Recognition of an Acidimicrobiales thioesterase by a helical minibinder

A protein surface that mixes aromatic rings with charged side chains makes two demands of a partner. It must cover the nonpolar patches closely, and it must replace the hydrogen bonds that any buried polar group once made with water. The surface here belongs to a thioesterase from Acidimicrobiales, possibly a single domain of the enzyme, and the partner is a 93-residue minibinder.

Target sequence: MVCFDDAIESWMDFIGLGRPHREVHAVTTFSAQNHVTYVREVQEGANLKVTTQLLGFDWKRVHAIQVMWNVDENFIAATCEVMSLHVSEETRRVSEMDESAYSRLTEIWASHKELEVPDQVGQTMSVPGWPPSSP

Starting binder sequence: GKSLAEMSIEELIDYAEKNPAERENVLFIIAMRAKREGGFTEEQRERARKLLKEVLEQAKKEGSPLANQLEEALKNGEGQDAFEHLLRLRRRQ

Modelled complex:
């Protein structure tokens, strides 16, 4: 989970919603939903890399999937699907991002729209056959 | 190349015309840019209105959920007024 925490901050910096921007504009970015899937165990000390793929956005929200790769053995270890909200610290409500962040997301989408969407996106949790039928 | 934030309004219109998949997002960028710069020049206004109509036609053809907002913006204004109305409609979501 720490690797995803570092990656989300790097992602926010990349899209223009990093800490310097948030402090100047009295905003916060809030991870409203996180869905983590652990796909395959990794050995202690494994070299890991997290990539971030934009799934969608509007003026208030950024939807992304982060994929944690085992670089040494070239497999997916885990994913984190995240919905981030742009929030005003003054009102404590969801607010609109500025043009600079929106423009950056538009450019990233042009690049990311052709990427395959990982299978882990949009998954729900359930137990097959649950709930039981009534006797 | 040049980022969207570095482009002039003319360059943004050119970009939107050449990139159909991004037209709706770029249209909002143009609207915000024009508002910050105090409106469109006379030449920009004609091109911007043409682009707005092209984006609406594309949105209707593709079933975009924004088609109604785009159509309402065109009914309530021309040129700069249509773009300002579009920004107000977008913010209500």
């Amino acid at each position: 989970m720490v690797c995803f925490d570092d990656a989300i901050e790097s992602w926010m910096d990349f899209i223009g919603l990093g800490r310097p921007h948030r402090e100047v504009h009295a905003v916060t970015t809030f991870s409203a939903q996180n869905h983590v899937t652990y796909v395959r165990e990794v050995q202690e000390g494994a070299n890991l890399k997290v990539t971030t793929q934009l799934l969608g956005f509007d003026w208030k929200r950024v939807h992304a999937i982060q994929v944690m790769w085992n670089v040494d053995e070239n497999f997916i270890a885990a994913t984190c699907e995240v919905m981030s909200l742009h929030v005003s610290e003054e009102t404590r409500r969801v607010s609109e991002m500025d043009e600079s962040a929106y423009s950056r997301l538009t450019e990233i989408w042009a690049s990311h729209k052709e990427l395959e969407v990982p299978d882990q996106v949009g998954q729900t949790m359930s137990v097959p056959g649950w709930p039981p039928s009534s006797p | 190349g040049k980022s969207l934030a570095e482009m002039s309004i003319e360059e943004l219109i050119d970009y939107a015309e050449k990139n159909p998949a991004e037209r709706e997002n770029v249209l909002f960028i143009i609207a915000m840019r024009a508002k910050r710069e105090g409106g469109f020049t006379e030449e920009q206004r004609e091109r911007a209105r043409k682009l707005l109509k092209e984006v609406l036609e594309q949105a209707k053809k593709e079933g975009s959920p924004l088609a109604n907002q785009l159509e309402e913006a065109l009914k309530n204004g021309e040129g700069q007024d249509a773009f300002e109305h579009l920004l107000r409609l977008r913010r209500r979501q």

All structures and binding effects described here are computed, and none is measured. Each design is built on the best one so far, called the working design, and compared with it. Substitutions are always in the binder. The starting sequence has no reliably modelled position on the target.

Design 1. Engineered into the starting binder, leucine 4 to phenylalanine, isoleucine 29 to leucine and histidine 85 to phenylalanine are predicted to loosen binding. These add aromatic bulk to the N-terminal loop and fifth helix and shift a side-chain branch in the second helix. Neither sequence docks reliably, so contacts cannot explain the loss.

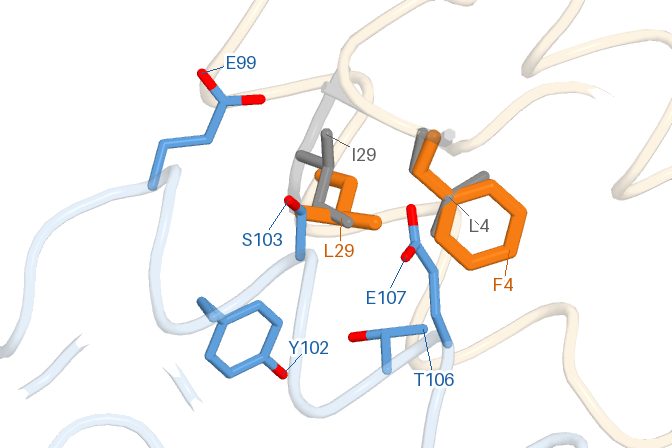
Leucine 4 to phenylalanine and isoleucine 29 to leucine near target Glu99, Tyr102, Ser103, Thr106 and Glu107, with old side chains gray, new ones orange and target residues blue. In every panel, a dashed line is a polar contact in that particular model; a bond that most other predictions lack is treated as absent in the text.

Design 2. If isoleucine 29 to lysine, methionine 32 to tryptophan and arginine 36 to histidine go ahead, the working design is expected to remain the better binder. Together they rearrange charge and bulk along one face of the second helix, without producing a dependable binding geometry.

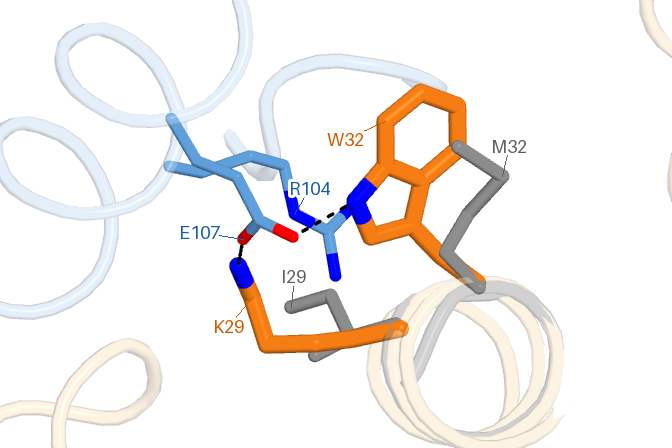
Isoleucine 29 to lysine and methionine 32 to tryptophan near target Arg104 and Glu107, with the old binder overlaid on the new pose.

Design 3. The sequence containing valine 26 to isoleucine, arginine 33 to serine and arginine 91 to lysine binds more loosely in the prediction. The second helix gains a methylene group and loses a charge, while the fifth keeps its charge. The binder's placement stays uncertain, and so does the cause.

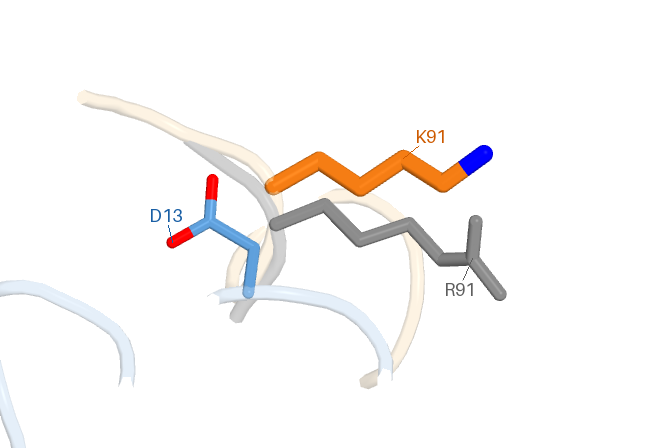
Arginine 91 to lysine near target Asp13, with the old binder overlaid on the new pose.

Design 4. Introducing glutamate 22 to valine, asparagine 25 to tyrosine and arginine 90 to glutamine weakens the computed binding. Two charges disappear and the second helix acquires an aromatic ring, but this more hydrophobic surface finds no settled place on the target.

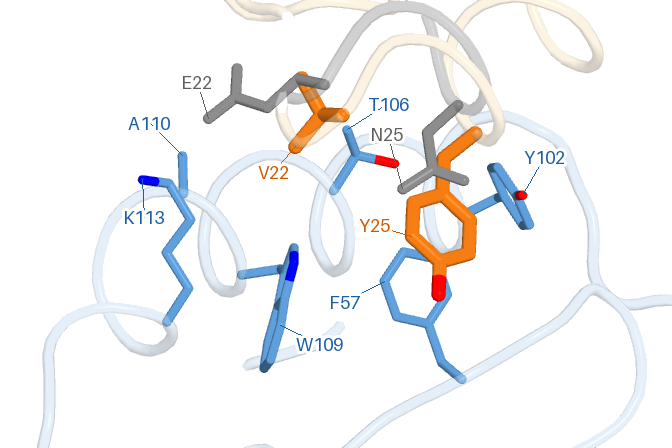
Asparagine 25 to tyrosine and glutamate 22 to valine near target Phe57, Tyr102, Thr106, Trp109, Ala110 and Lys113.

Design 5. Should glutamate 10 to aspartate, glutamate 17 to glutamine and isoleucine 29 to leucine be adopted, the working design is predicted to keep its advantage. One acid in the first helix is shortened and another neutralized. Leu29 has now appeared in two losing designs, though never alone or in a trustworthy complex.

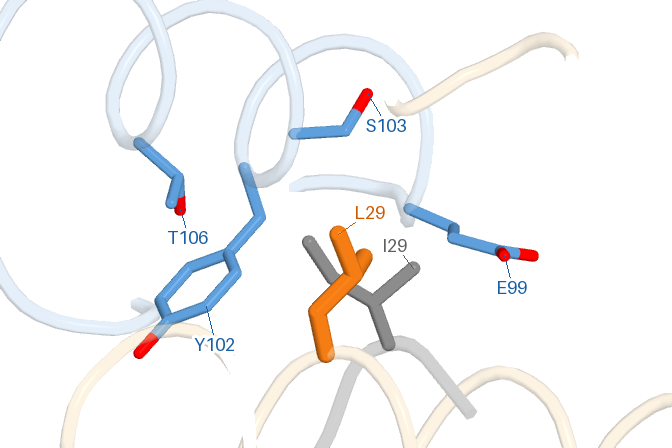
Isoleucine 29 to leucine near target Glu99, Tyr102, Ser103 and Thr106.

Design 6. A binder carrying leucine 4 to tyrosine, alanine 21 to glutamine and arginine 33 to lysine is modelled as holding the target more loosely. The tyrosine in the loop and the glutamine in the second helix both offer new hydrogen-bonding groups, but no partners can be reliably assigned to them.

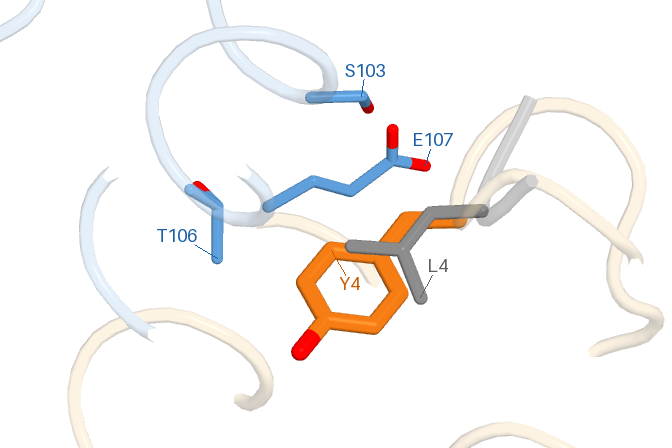
Leucine 4 to tyrosine near target Ser103, Thr106 and Glu107.

Design 7. Placed in the working design, arginine 92 to tryptophan loosens predicted binding. The loss belongs to this one exchange of a cation for a large ring at the end of the fifth helix, although its structural basis is unresolved.

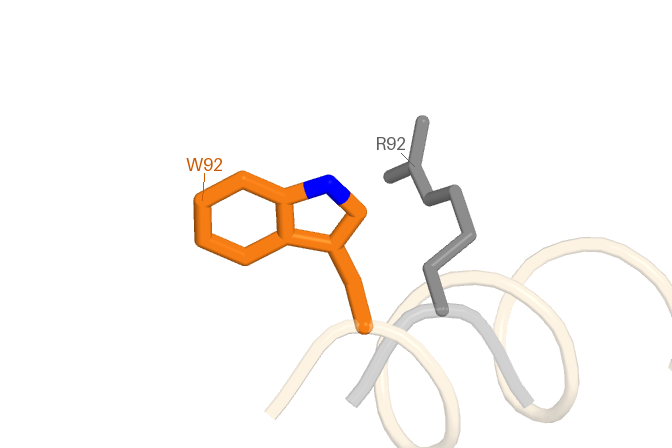
Arginine 92 to tryptophan, with no target residue near enough to be drawn.

Design 8. If arginine 36 to lysine goes ahead, the working design is expected to be roughly matched as a binder. Both side chains give the second helix a positive charge, and neither yields a credible complex. The substitution is not kept.

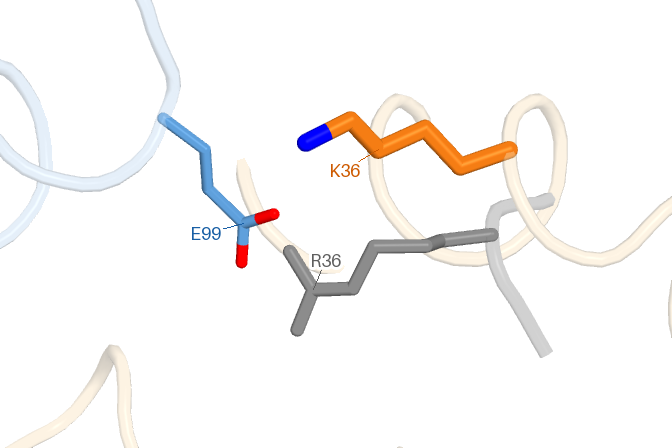
Arginine 36 to lysine near target Glu99.

Design 9. The sequence with tyrosine 15 to isoleucine, methionine 32 to glutamate and arginine 33 to leucine has weaker computed binding. The first helix loses a ring and the second becomes more acidic. Again the docking is too uncertain to supply a reason.

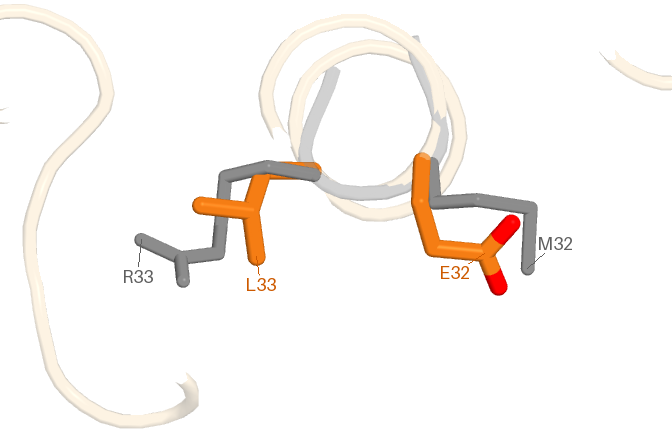
Methionine 32 to glutamate and arginine 33 to leucine, with the old binder overlaid on the new pose and no target residue near enough to be drawn.

Design 10. Built into the working design, serine 3 to tyrosine, phenylalanine 28 to tyrosine and arginine 91 to glutamate are predicted to loosen binding. They add phenolic hydroxyls to the loop and second helix and reverse a charge in the fifth. No definite interface forms, and the starting sequence remains the working design.

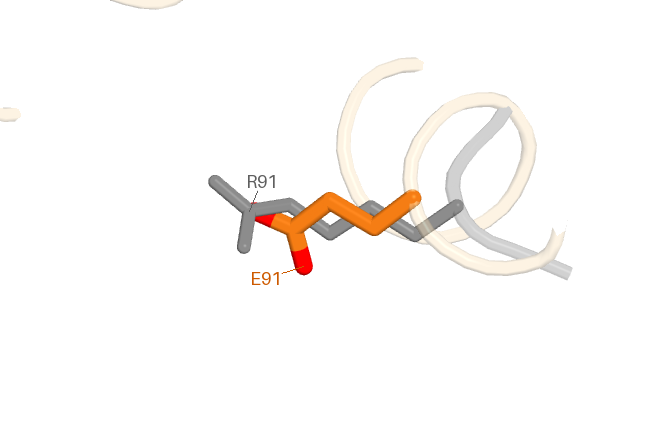
Arginine 91 to glutamate, with the old binder overlaid on the new pose and no target residue near enough to be drawn.

Design 11. If leucine 4 to phenylalanine, glutamate 22 to threonine and valine 26 to isoleucine go ahead, the working design is predicted to be far outperformed. A well-defined complex appears for the first time, with all three new residues meeting one target helix. From the binder's loop, Phe4 lies against target Thr106 and Glu107 and forms a backbone hydrogen bond with the latter. From the second helix, Thr22 rests on target Thr106 and Ala110, while Ile26 grazes Thr106.

A compact, neutral threonine plausibly suits this small-residue patch better than glutamate, which is costly to strip of water. Phe4 and Ile26 have each appeared in a losing design, making Thr22 an attractive explanation, but this comparison cannot isolate it. All three are carried forward.

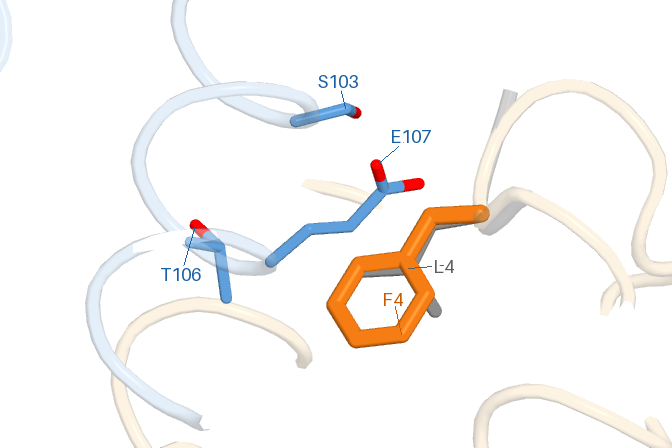
Leucine 4 to phenylalanine near target Ser103, Thr106 and Glu107.

Design 12. The sequence containing phenylalanine 28 to leucine, arginine 90 to lysine and arginine 91 to lysine binds more loosely in the model. In the second helix, Phe28 lies against target Trp59, whereas Leu28 contacts Tyr102 instead. In the fifth, Arg90 covers target Trp59 and Glu96, whereas Lys90 holds no lasting contact.

Lys91 retains the arginine's backbone hydrogen bond to target Lys60 and its contact with Glu96, and adds a salt bridge to Glu96 and contact with Trp59. These gains evidently fall short. One inference is that the flat indole of Trp59 prefers the flat phenyl and guanidinium groups it has lost. The working design stands.

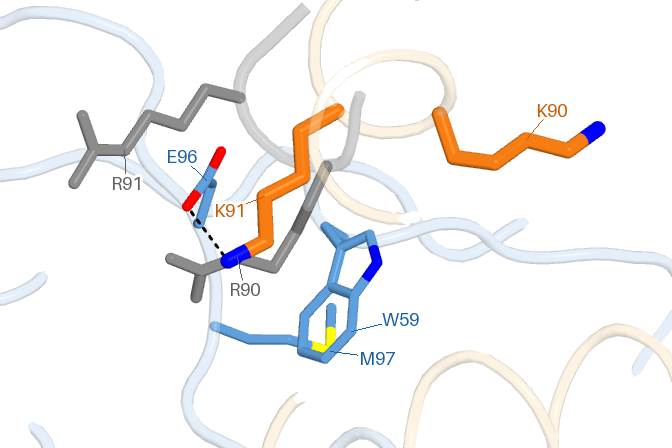
Arginine 91 to lysine and arginine 90 to lysine near target Trp59, Glu96 and Met97.

Design 13. Engineered into the working design, serine 3 to arginine, threonine 22 to asparagine and asparagine 25 to phenylalanine greatly loosen predicted binding. The defined complex is lost. Beforehand, Ser3 only brushes target Glu107, Thr22 sits on Thr106 and Ala110, and Asn25 lies against Tyr102 and Thr106 while hydrogen bonding to Tyr102. Phenylalanine cannot make that side-chain bond, and asparagine lacks threonine's methyl group. Either loss could matter, as could the new arginine, and none is kept.

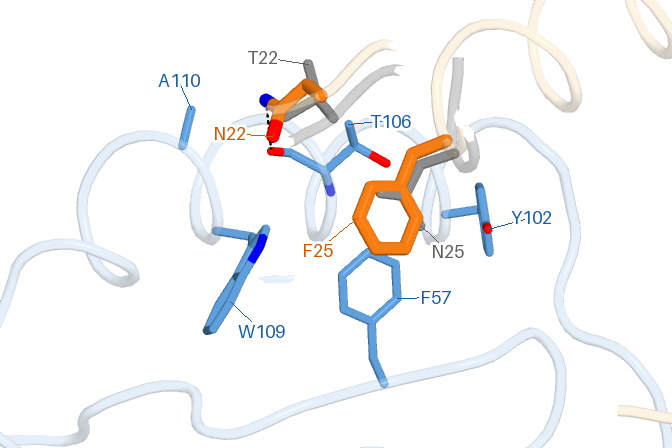
Asparagine 25 to phenylalanine and threonine 22 to asparagine near target Phe57, Tyr102, Thr106, Trp109 and Ala110.

Design 14. With aspartate 14 to glutamate, glutamate 24 to valine and methionine 32 to leucine adopted, the working design is expected to be outperformed. Positions 14 and 24, in the first and second helices, make no persistent target contact before or after. Met32 only skims target Trp59 and Glu99, whereas Leu32 settles against Glu99. Elsewhere, binder Arg91 gains a backbone hydrogen bond to target Glu96 as Arg90 loses contact with that residue.

The less flexible leucine may seat more firmly, and glutamate favors a helix more than aspartate does, but the credit cannot be divided. This becomes the working design.

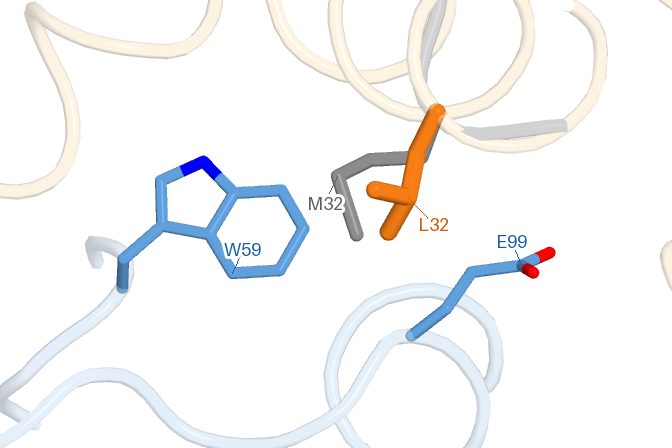
Methionine 32 to leucine near target Trp59 and Glu99.

Design 15. The sequence containing phenylalanine 4 to aspartate is predicted to bind far more loosely. Phe4 covers target Ser103, Thr106 and Glu107 and makes a backbone hydrogen bond to Glu107. With Asp4, the whole binder loses its reliable placement. The likely cause is the removal of nonpolar cover together with the arrival of a carboxylate beside an acidic target residue. Phenylalanine stays.

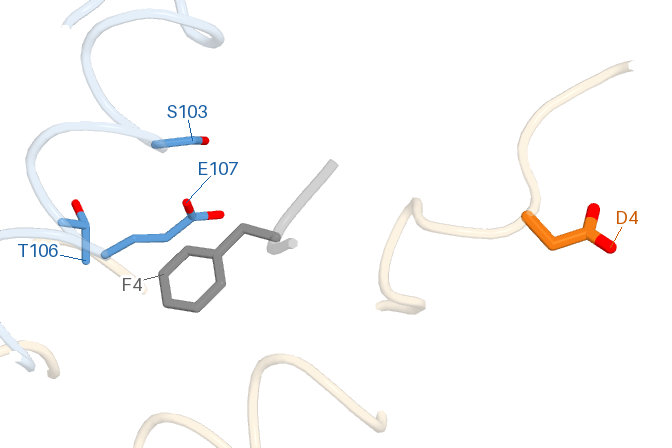
Phenylalanine 4 to aspartate near target Ser103, Thr106 and Glu107, with the variant overlaid on the earlier design's pose.

Design 16. Introduced into the working design, phenylalanine 4 to leucine tightens computed binding. This restores the starting residue, which touches the same target Ser103, Thr106 and Glu107 and keeps the backbone hydrogen bond. In a binder loop, Asn19 also gains contact with target Ala110.

The position appears to need hydrophobicity without needing a ring, and the smaller leucine may let the binder settle closer. The result also suggests that the advance in design 11 comes from Thr22, Ile26 or both. Leu4 is carried forward.

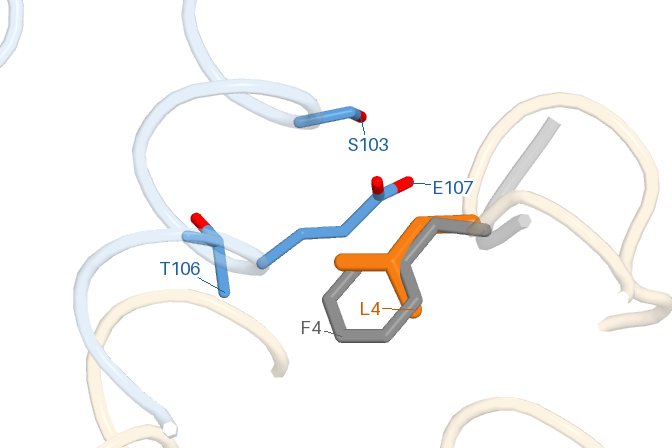
Phenylalanine 4 to leucine near target Ser103, Thr106 and Glu107.

Design 17. If alanine 21 to valine goes ahead, the working design is predicted to remain the better binder. Early in the second helix, Ala21 touches target Lys113 and makes a backbone hydrogen bond with Trp109. Val21 keeps the Lys113 contact but loses the bond, and binder Asn19 parts from target Ala110. The branched side chain probably props the surfaces apart where a methyl group allows close approach. Alanine is retained.

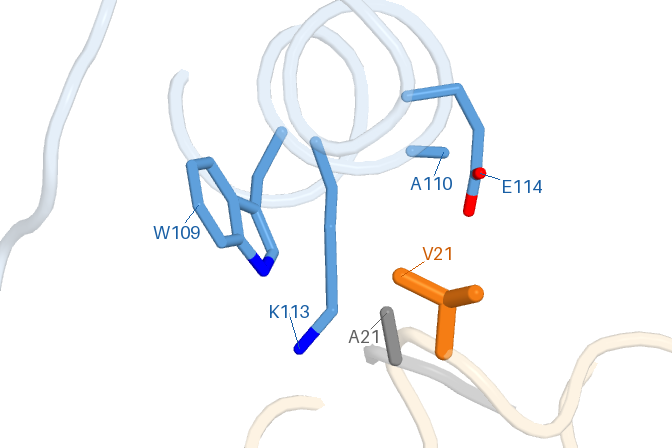
Alanine 21 to valine near target Trp109, Ala110, Lys113 and Glu114.

The best binder overall is design 16, which has a well-defined modelled interface and far better predicted binding than the start. It retains aspartate 14 to glutamate, glutamate 22 to threonine, glutamate 24 to valine, valine 26 to isoleucine and methionine 32 to leucine.

Final binder sequence: GKSLAEMSIEELIEYAEKNPATRVNILFIIALRAKREGGFTEEQRERARKLLKEVLEQAKKEGSPLANQLEEALKNGEGQDAFEHLLRLRRRQ

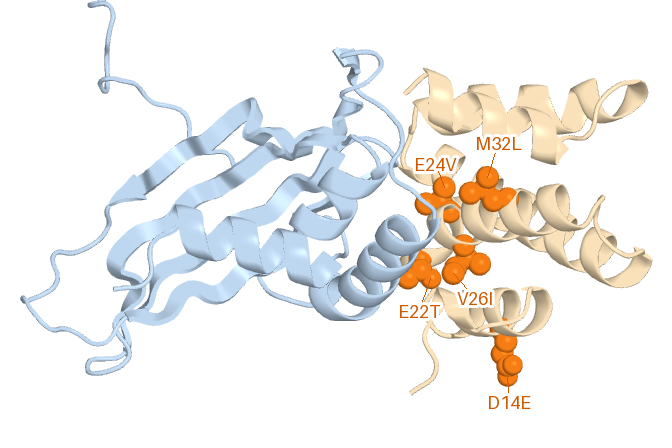
The final complex, with the target pale blue, the binder pale orange and side chains that differ from the start as orange spheres.

Along the target helix from Glu99 to Lys113, the predictions favor close packing by modest side chains. Binder Leu4, Thr22 and Ile26 gather around target Thr106, Ile29 covers Glu99, Tyr102 and Ser103, and Ala21 leaves room for a backbone bond to Trp109. Binder Asn25 supplies a polar partner for Tyr102 while touching Phe57, and Arg33 and Arg36 form salt bridges with Glu99.

At the neighboring target loops, the predictions favor Phe28, Leu32 and Arg90 of the binder against Trp59. Binder Arg91 makes backbone hydrogen bonds with target Lys60 and Glu96, and Gln93 adds another to Lys60 while resting on Asp58.

The clearest things to avoid are aspartate at binder position 4 and added bulk such as valine at 21, and leucine is preferred to phenylalanine at 4. On the weaker evidence of grouped substitutions, the predictions also favor keeping threonine at 22, the hydrogen-bonding amide at 25 and the flat side chains at 28 and 90.